Side-chain swaps in a nanobody against a bacterial DUF2442 domain

The surface this nanobody covers on the bacterial DUF2442 domain-containing protein is a stretch of loop flanked by helices, with a mix of aromatic, aliphatic and charged side chains. All structures and outcomes here are computational predictions, and none comes from an assay.

Target sequence: MLHLIKQINRVEPFKLNVLFNTGETKTVDLNQKLIDWSRSENSKFKDLLNPDYFMTVKLNTDLETVYWDNGIDFCPDSLYDWGK

Starting nanobody: QVQLVESGGGLVQAGGSLRLSCAVSGRTFSIWTIGWFRQAPGKEREFVAGIYWNYDITYVADSAKGRFTISRDNAKNSVYLQMDSLKPEDTALYYCAARLRRTPGSVEEPSDYNYWGQGTQVTVSS

Computed backbone of the complex, before any changes:
Amino acid sequence: MLHLIKQINRVEPFKLNVLFNTGETKTVDLNQKLIDWSRSENSKFKDLLNPDYFMTVKLNTDLETVYWDNGIDFCPDSLYDWGK
Amino acid sequence: QVQLVESGGGLVQAGGSLRLSCAVSGRTFSIWTIGWFRQAPGKEREFVAGIYWNYDITYVADSAKGRFTISRDNAKNSVYLQMDSLKPEDTALYYCAARLRRTPGSVEEPSDYNYWGQGTQVTVSS
């Protein structure tokens, strides 16, 4: 089943609590992943390690997933798989 | 395990049009975005247009807005870049690329793309 994010319930550095189209609510802890990705060629991941910037996450209602103004997005299926 | 093959490049006069095709094969269910990128000699690879594979949602670079359109043919597993009102500045090697569902990043960032075609040359004469 294709997962979609319907709502962002709560944001903490560096966690997202989101409601999926399945009715499930999950918390996704991105801290270690952001550390690992910040070492990649895409330097925009480093922006997300700033707690104040991380908190600016938005919901894209057309894609039904999360993004930041610097262009970083995630596929909802990945967030579902990582979430608890 | 995704393969991409570009076609449709060539020589065209300024003001003309070309349609590029990207044939996608392999594990296409794993694709989240397809992007078109271009690279002129001595320049970095730059984003032209992108499409979210399962959606009717596209993004076009500012330099190409109003001139280029990206689209997808589900039956043929192909992505197209319609290029109109071509300018000499559009001369470049054009690549299509796939970003997988498990790869976070940006539709516009080349380093976030996992699989690349070999490219097709577009040359616009004045």

Numbering runs sequentially along each chain and follows no antibody scheme. Every swap is in the binder, and each mutant was compared with the parent, meaning the best design up to that point.

1. Swapping tyrosine 55 to tryptophan in CDR2 and serine 106 to asparagine in CDR3 weakened predicted binding. Trp55 kept the tyrosine's contact with target Leu63 and reached target Leu2, while Asn106 stayed against target Gly71 and added a hydrogen bond to the target's Asn70 backbone. However, binder Glu109 and Ser111 left target Asn42 and Glu41, and binder Asp112 lost its hydrogen bond to Asn42. Those losses may have outweighed the gains.

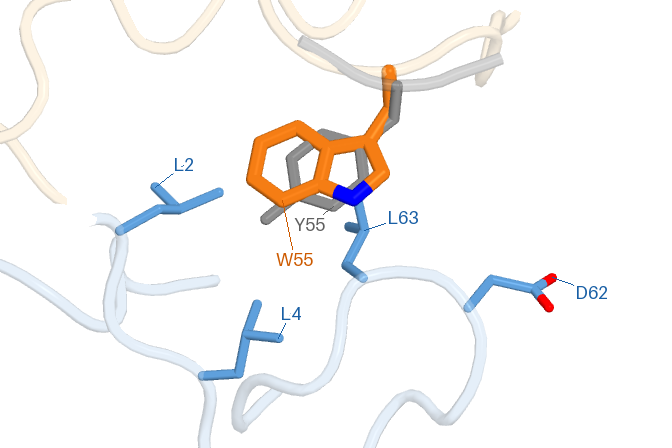
Tyrosine 55 to tryptophan near target Leu2, Leu4, Asp62 and Leu63, with the old side chain gray, the new one orange and target residues blue. Only one of the repeated predictions is pictured each time, with dashes for its possible hydrogen bonds; the discussion ignores those that don't recur across predictions.

2. With tryptophan 32 to phenylalanine in CDR1 and tyrosine 55 to phenylalanine, the modelled interaction got much weaker. The mutant could not be placed reliably on the target. Trp32 had covered target Thr65 and Asp73 through Pro76, so shrinking that broad ring is a plausible cause, though the swap beside target Leu63 may have contributed.

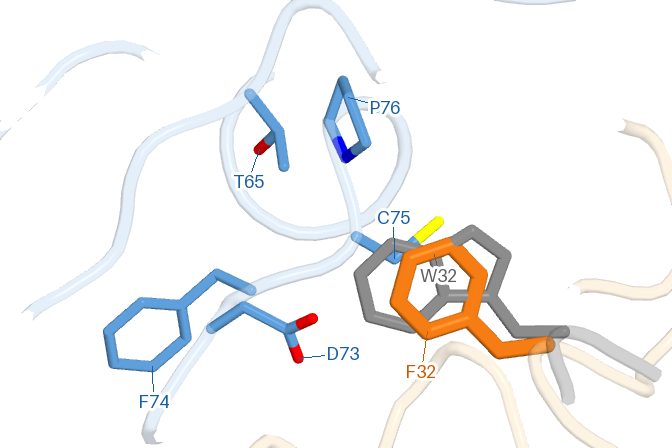
Tryptophan 32 to phenylalanine near target Thr65, Asp73, Phe74, Cys75 and Pro76.

3. Tyrosine 55 to leucine with serine 106 to aspartate gave a better predicted binder. Leu55 preserved the hydrophobic contact with target Leu63. Asp106 still lay against target Gly71 and formed a salt bridge with target Lys44, which neutral serine could not do. That charge pair is a likely benefit, and this mutant became the parent.

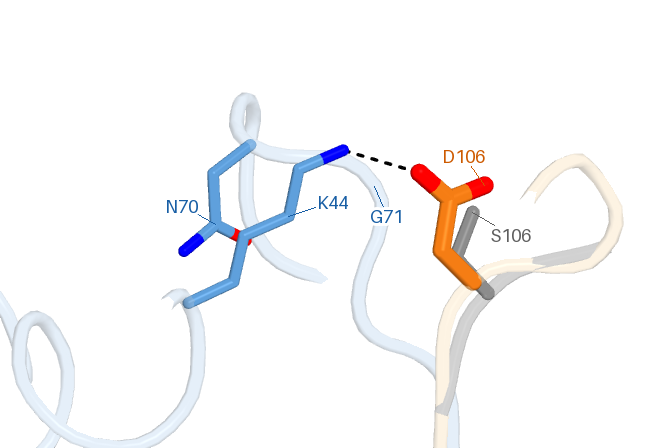
Serine 106 to aspartate near target Lys44, Asn70 and Gly71.

4. Phenylalanine 29 to aspartate in CDR1 and arginine 102 to asparagine in CDR3 made predicted binding stronger. Position 29 had no consistent target contact either way, and both residues at 102 only grazed target Ser78 and Trp82. Elsewhere, binder Trp32 gained a hydrogen bond to target Asp73 and binder Glu109 left target Asn42. The contacts offer no clear explanation. Both swaps were carried forward.

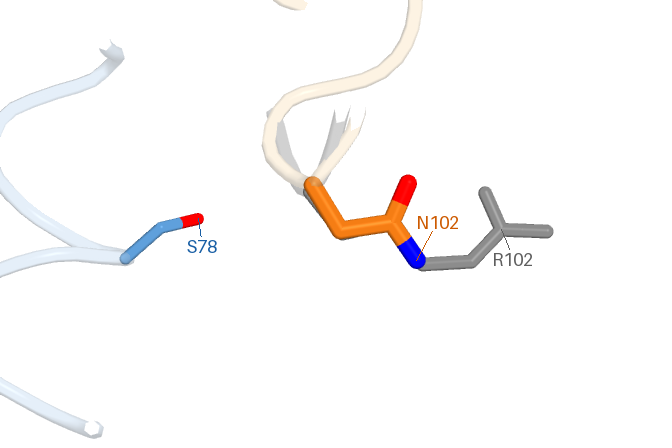
Arginine 102 to asparagine near target Ser78.

5. The CDR3 pair arginine 101 to lysine and aspartate 112 to threonine was superior by the score. Lys101 kept the arginine's contact with target Cys75, salt bridge to target Asp77 and backbone hydrogen bond to target Ser78. Thr112 gave up the aspartate's hold on target Asn42, and binder Trp32 lost its hydrogen bond. Meanwhile, binder Asn54 met target Leu2 and binder Asn102 gained a backbone hydrogen bond to Ser78, suggesting that the loops had settled differently. This became the parent.

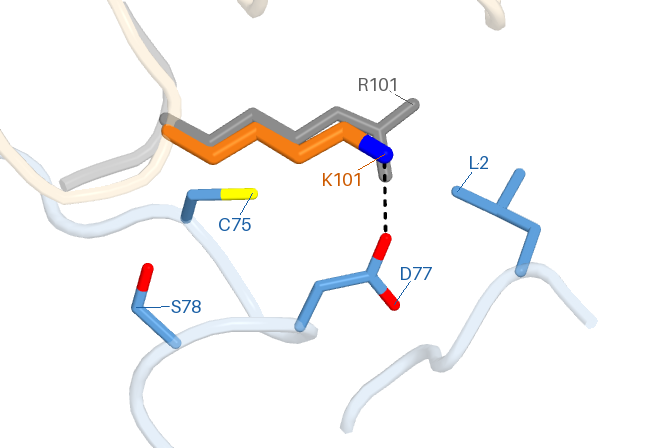
Arginine 101 to lysine near target Leu2, Cys75, Asp77 and Ser78.

6. Leucine 55 to valine with proline 104 to leucine in CDR3 produced a far poorer predicted binder. The shorter Val55 scarcely reached target Leu63. Leu104 kept the proline's contacts with target Trp37, Phe45 and Phe74 and added target Leu34 and Ile72. Binder Trp32 regained its hydrogen bond, but binder Asn102 lost its bond to target Ser78. Proline restrains a backbone, so removing it may have cost more than the extra packing returned.

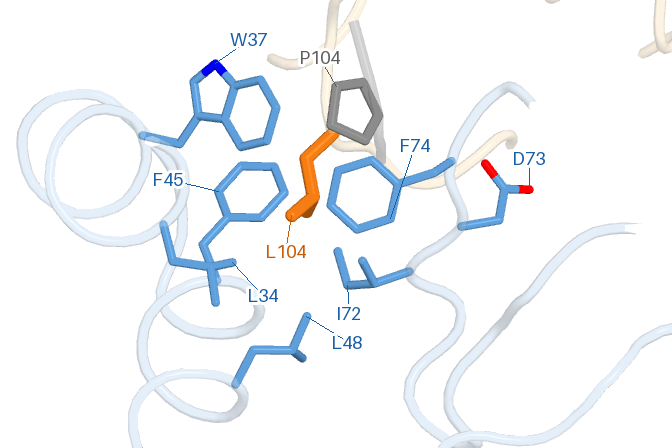
Proline 104 to leucine near target Leu34, Trp37, Phe45, Ile72 and Phe74.

7. Lysine 101 to tyrosine and proline 104 to tyrosine were expected to hurt badly. No dependable binding geometry emerged. Tyrosine cannot replace the lysine's salt bridge with target Asp77, and it may be too bulky for the proline's place among the target's aromatic rings.

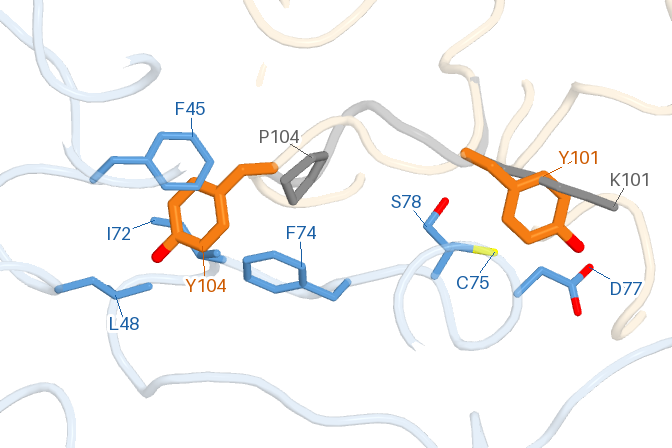
Proline 104 to tyrosine and lysine 101 to tyrosine, laid onto the parent's pose, near target Phe45, Phe74, Cys75, Asp77 and Ser78.

8. Predicted binding was much weaker with tyrosine 52 to asparagine in CDR2 and proline 104 to tyrosine. The mutant's placement was uncertain. Tyr52 had both rested against target Leu63 and hydrogen-bonded to target Asp73, a span that asparagine is probably too short to cover. The tyrosine at 104 could also account for the result.

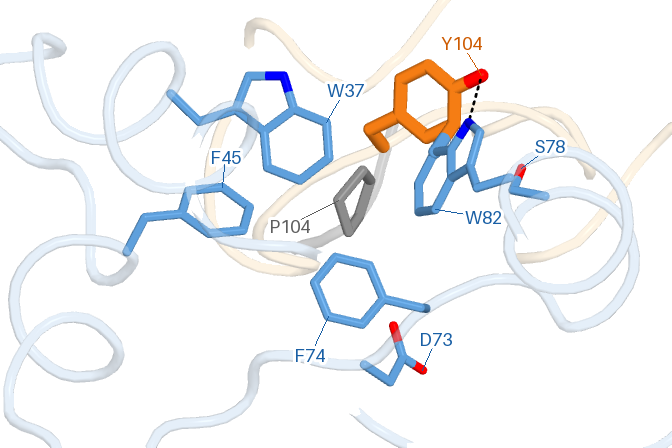
Proline 104 to tyrosine near target Trp37, Phe45, Asp73 and Phe74.

9. Leucine 55 to threonine plus lysine 101 to serine was far inferior by the score. Thr55 only brushed target Leu63. Ser101 retained the contact with target Cys75 and the backbone bond to target Ser78, but lost the salt bridge to target Asp77. Backbone bonds can survive a swap, whereas hydrophobic reach and charge depend on the side chain, and either loss could have mattered.

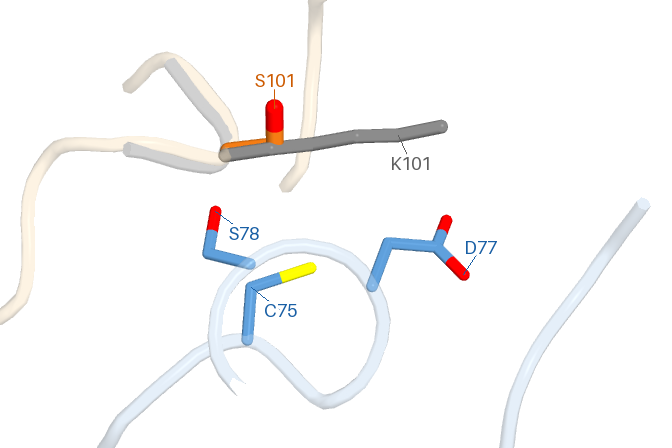
Lysine 101 to serine near target Cys75, Asp77 and Ser78.

10. When tryptophan 32 to asparagine accompanied proline 104 to tyrosine, the modelled interaction weakened greatly. There was no trustworthy complex to inspect. A small amide would be a poor substitute for the indole lying across target Thr65 and Asp73 through Cys75. Tyr104 had now appeared with different partners and the same outcome, which made it suspect too.

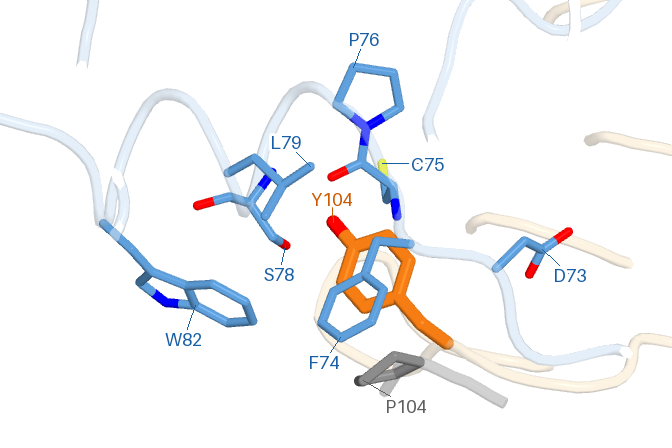
Proline 104 to tyrosine, laid onto the parent's pose, near target Asp73, Phe74, Cys75, Ser78 and Trp82.

11. Leucine 55 to phenylalanine and arginine 99 to glutamine in CDR3 left predicted binding much weaker. Phe55 kept target Leu63 and added target Leu4, but Gln99 lost the salt bridge with target Asp73 and found no lasting replacement. Binder Trp32 hydrogen-bonded to Asp73, while binder Asn54 and Asn102 lost their links to target Leu2 and Ser78. The missing positive charge is a likely contributor.

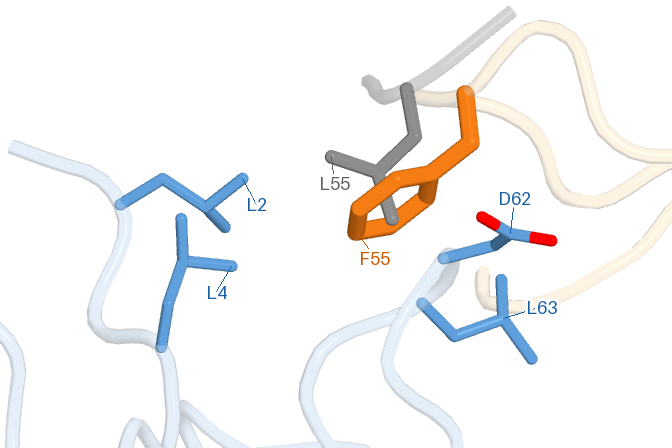
Leucine 55 to phenylalanine near target Leu2, Leu4, Asp62 and Leu63.

12. Proline 104 to valine with its neighbor glycine 105 to lysine made a much poorer predicted binder. Its position on the target was unresolved. In the parent, Pro104 sat among the target's aromatic rings while Gly105 hydrogen-bonded backbone to backbone with target Asp73. That close approach may depend on the shape of this proline-glycine pair.

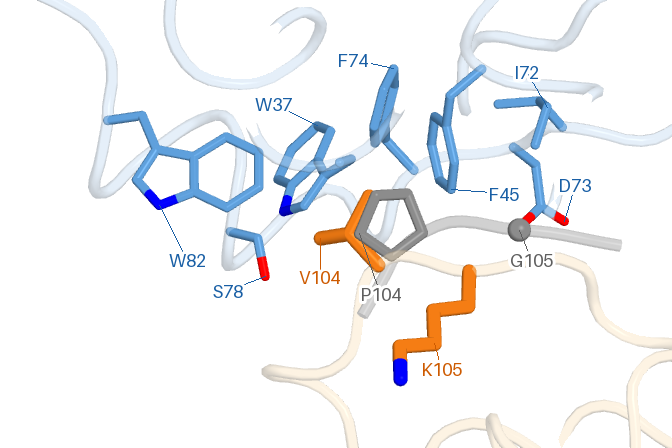
Proline 104 to valine and glycine 105 to lysine near target Trp37, Phe45, Ile72, Asp73 and Phe74.

13. Tryptophan 32 to alanine and glycine 105 to valine were expected to hurt severely. The model gave no convincing arrangement. Alanine removes nearly all of the surface that covered target Thr65 and Asp73 through Cys75, and branched valine could hinder the backbone pairing with Asp73.

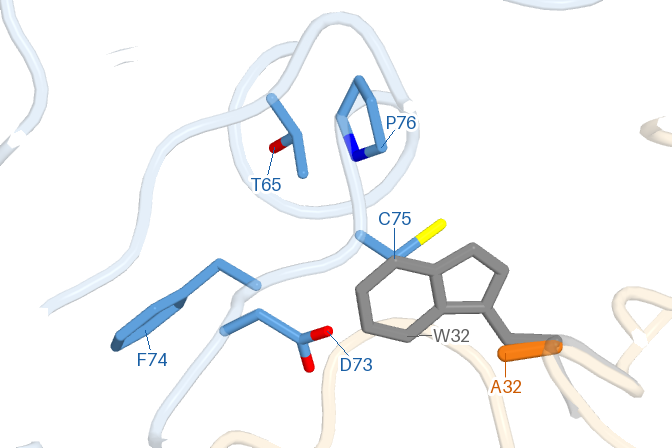
Tryptophan 32 to alanine, laid onto the parent's pose, near target Thr65, Asp73, Phe74, Cys75 and Pro76.

14. With isoleucine 57 to methionine in CDR2 and aspartate 106 to serine, the modelled interaction got weaker. Met57 touched target Asp62 and Leu63 just as isoleucine had. Ser106 remained beside target Gly71 but lost the salt bridge to target Lys44. This mirrored mutant 3 and supported a role for the charge, although the swap at 106 was never made alone.

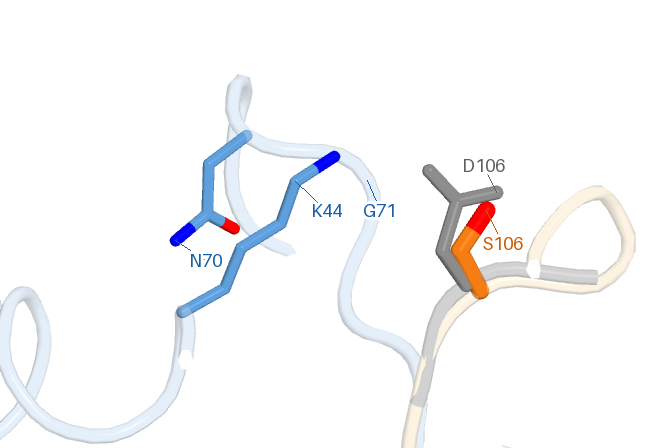
Aspartate 106 to serine near target Lys44, Asn70 and Gly71.

15. The combination of proline 104 to leucine and glycine 105 to asparagine was greatly inferior by the score. Leu104 again extended to target Leu34 and Ile72. Asn105 kept the backbone bond to target Asp73 and added another hydrogen bond to it, as did binder Trp32, while binder Thr103 bonded to target Trp37. Yet binder Arg99 lost its salt bridge to Asp73, and binder Asn54 and Asn102 lost their contacts. The new interactions seem to have displaced more useful ones.

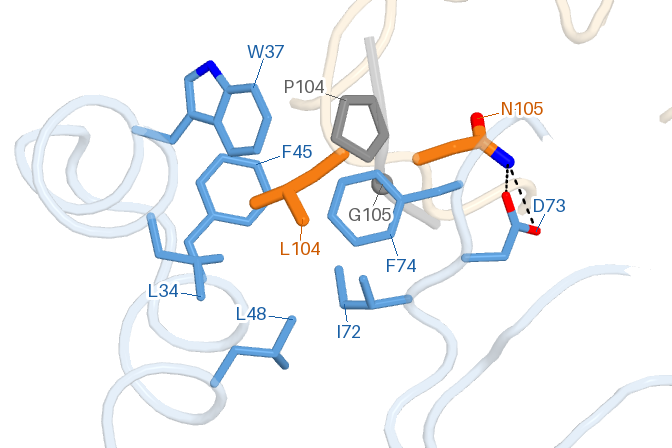
Proline 104 to leucine and glycine 105 to asparagine near target Leu34, Trp37, Phe45, Ile72, Asp73 and Phe74.

16. Tryptophan 32 to glycine with aspartate 106 to leucine sharply weakened predicted binding. No credible docking was found. The swaps removed both the ring over the target's central loop and the charge facing target Lys44, and their effects could not be separated.

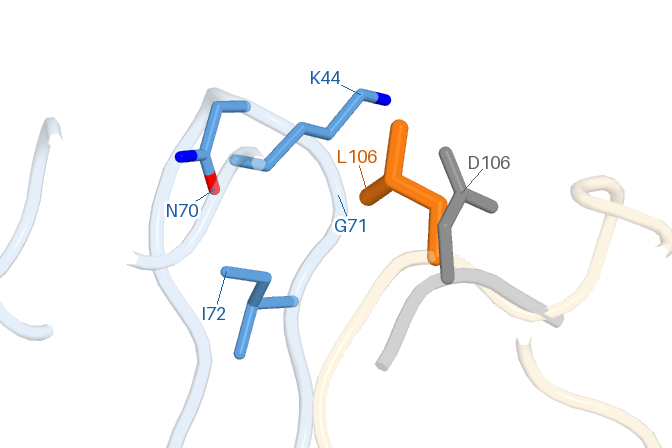
Aspartate 106 to leucine, laid onto the parent's pose, near target Lys44, Asn70, Gly71 and Ile72.

17. Arginine 99 to lysine and glycine 105 to tyrosine yielded a far poorer predicted binder. The complex could not be modelled with confidence. Both old residues had engaged target Asp73. Lysine keeps the charge but lacks arginine's reach and forked tip, and a ring at 105 may crowd the backbone pairing.

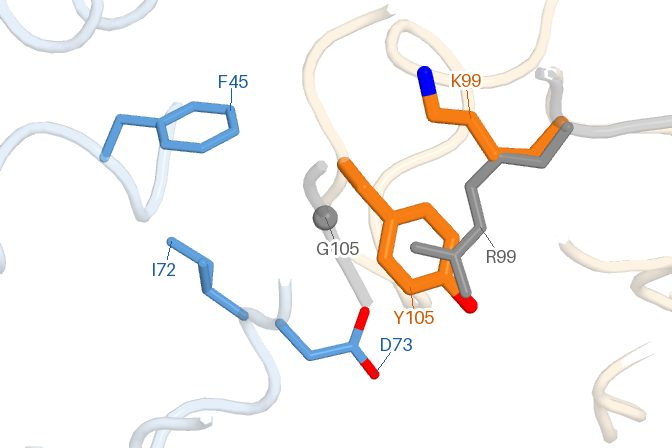
Glycine 105 to tyrosine and arginine 99 to lysine near target Phe45, Ile72 and Asp73.

18. Asparagine 102 to phenylalanine with glycine 105 to arginine made the modelled interaction far weaker. The binding mode was left undefined. Both old residues had bonded through their backbones, to target Ser78 and Asp73 respectively, so the larger side chains may have disturbed the path of CDR3.

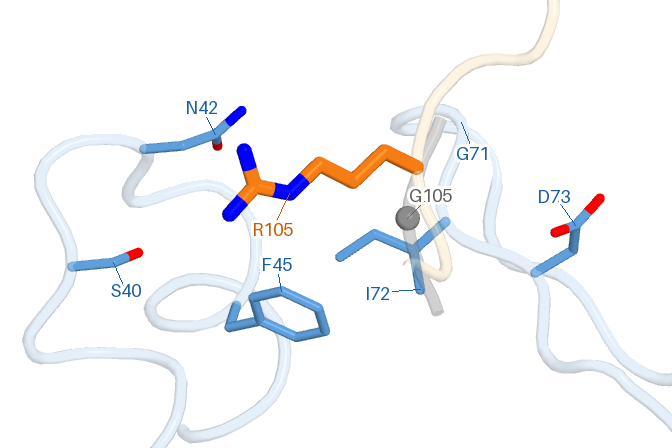
Glycine 105 to arginine near target Asn42, Phe45, Gly71, Ile72 and Asp73.

The best design was mutant 5, a far better predicted binder than the start, with a confidently modelled interface. It carried phenylalanine 29 to aspartate, tyrosine 55 to leucine, arginine 101 to lysine, arginine 102 to asparagine, serine 106 to aspartate and aspartate 112 to threonine.

Final nanobody: QVQLVESGGGLVQAGGSLRLSCAVSGRTDSIWTIGWFRQAPGKEREFVAGIYWNLDITYVADSAKGRFTISRDNAKNSVYLQMDSLKPEDTALYYCAARLKNTPGDVEEPSTYNYWGQGTQVTVSS

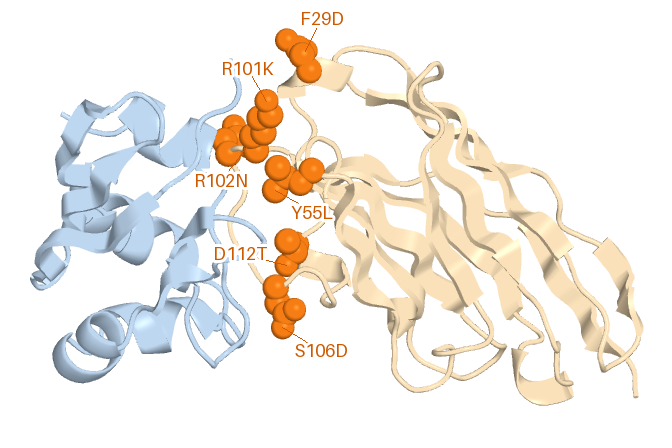
The whole final complex, with the target pale blue, the binder pale orange and side chains that differ from the start as orange spheres.

Because swaps came in pairs, the preference at any one position is an inference. The predictions favor a binder that covers the target's loop around Asp73 with a broad ring at Trp32, a charge at Arg99 and a hydrogen bond from Tyr52. They favor a compact Pro104-Gly105 segment, with proline against target Trp37, Phe45 and Phe74 and glycine pairing with the backbone of Asp73.

Around that core, they favor lysine or arginine at binder 101 for target Asp77, and aspartate at binder 106 for target Lys44, which binder Glu109 also paired with in the final design. Target Leu63 appears suited by hydrophobic side chains long enough to reach it, such as binder Leu55 and Ile57. The predictions argue against shrinking Trp32, removing the paired charges or replacing Pro104 or Gly105, even when a larger residue adds contacts.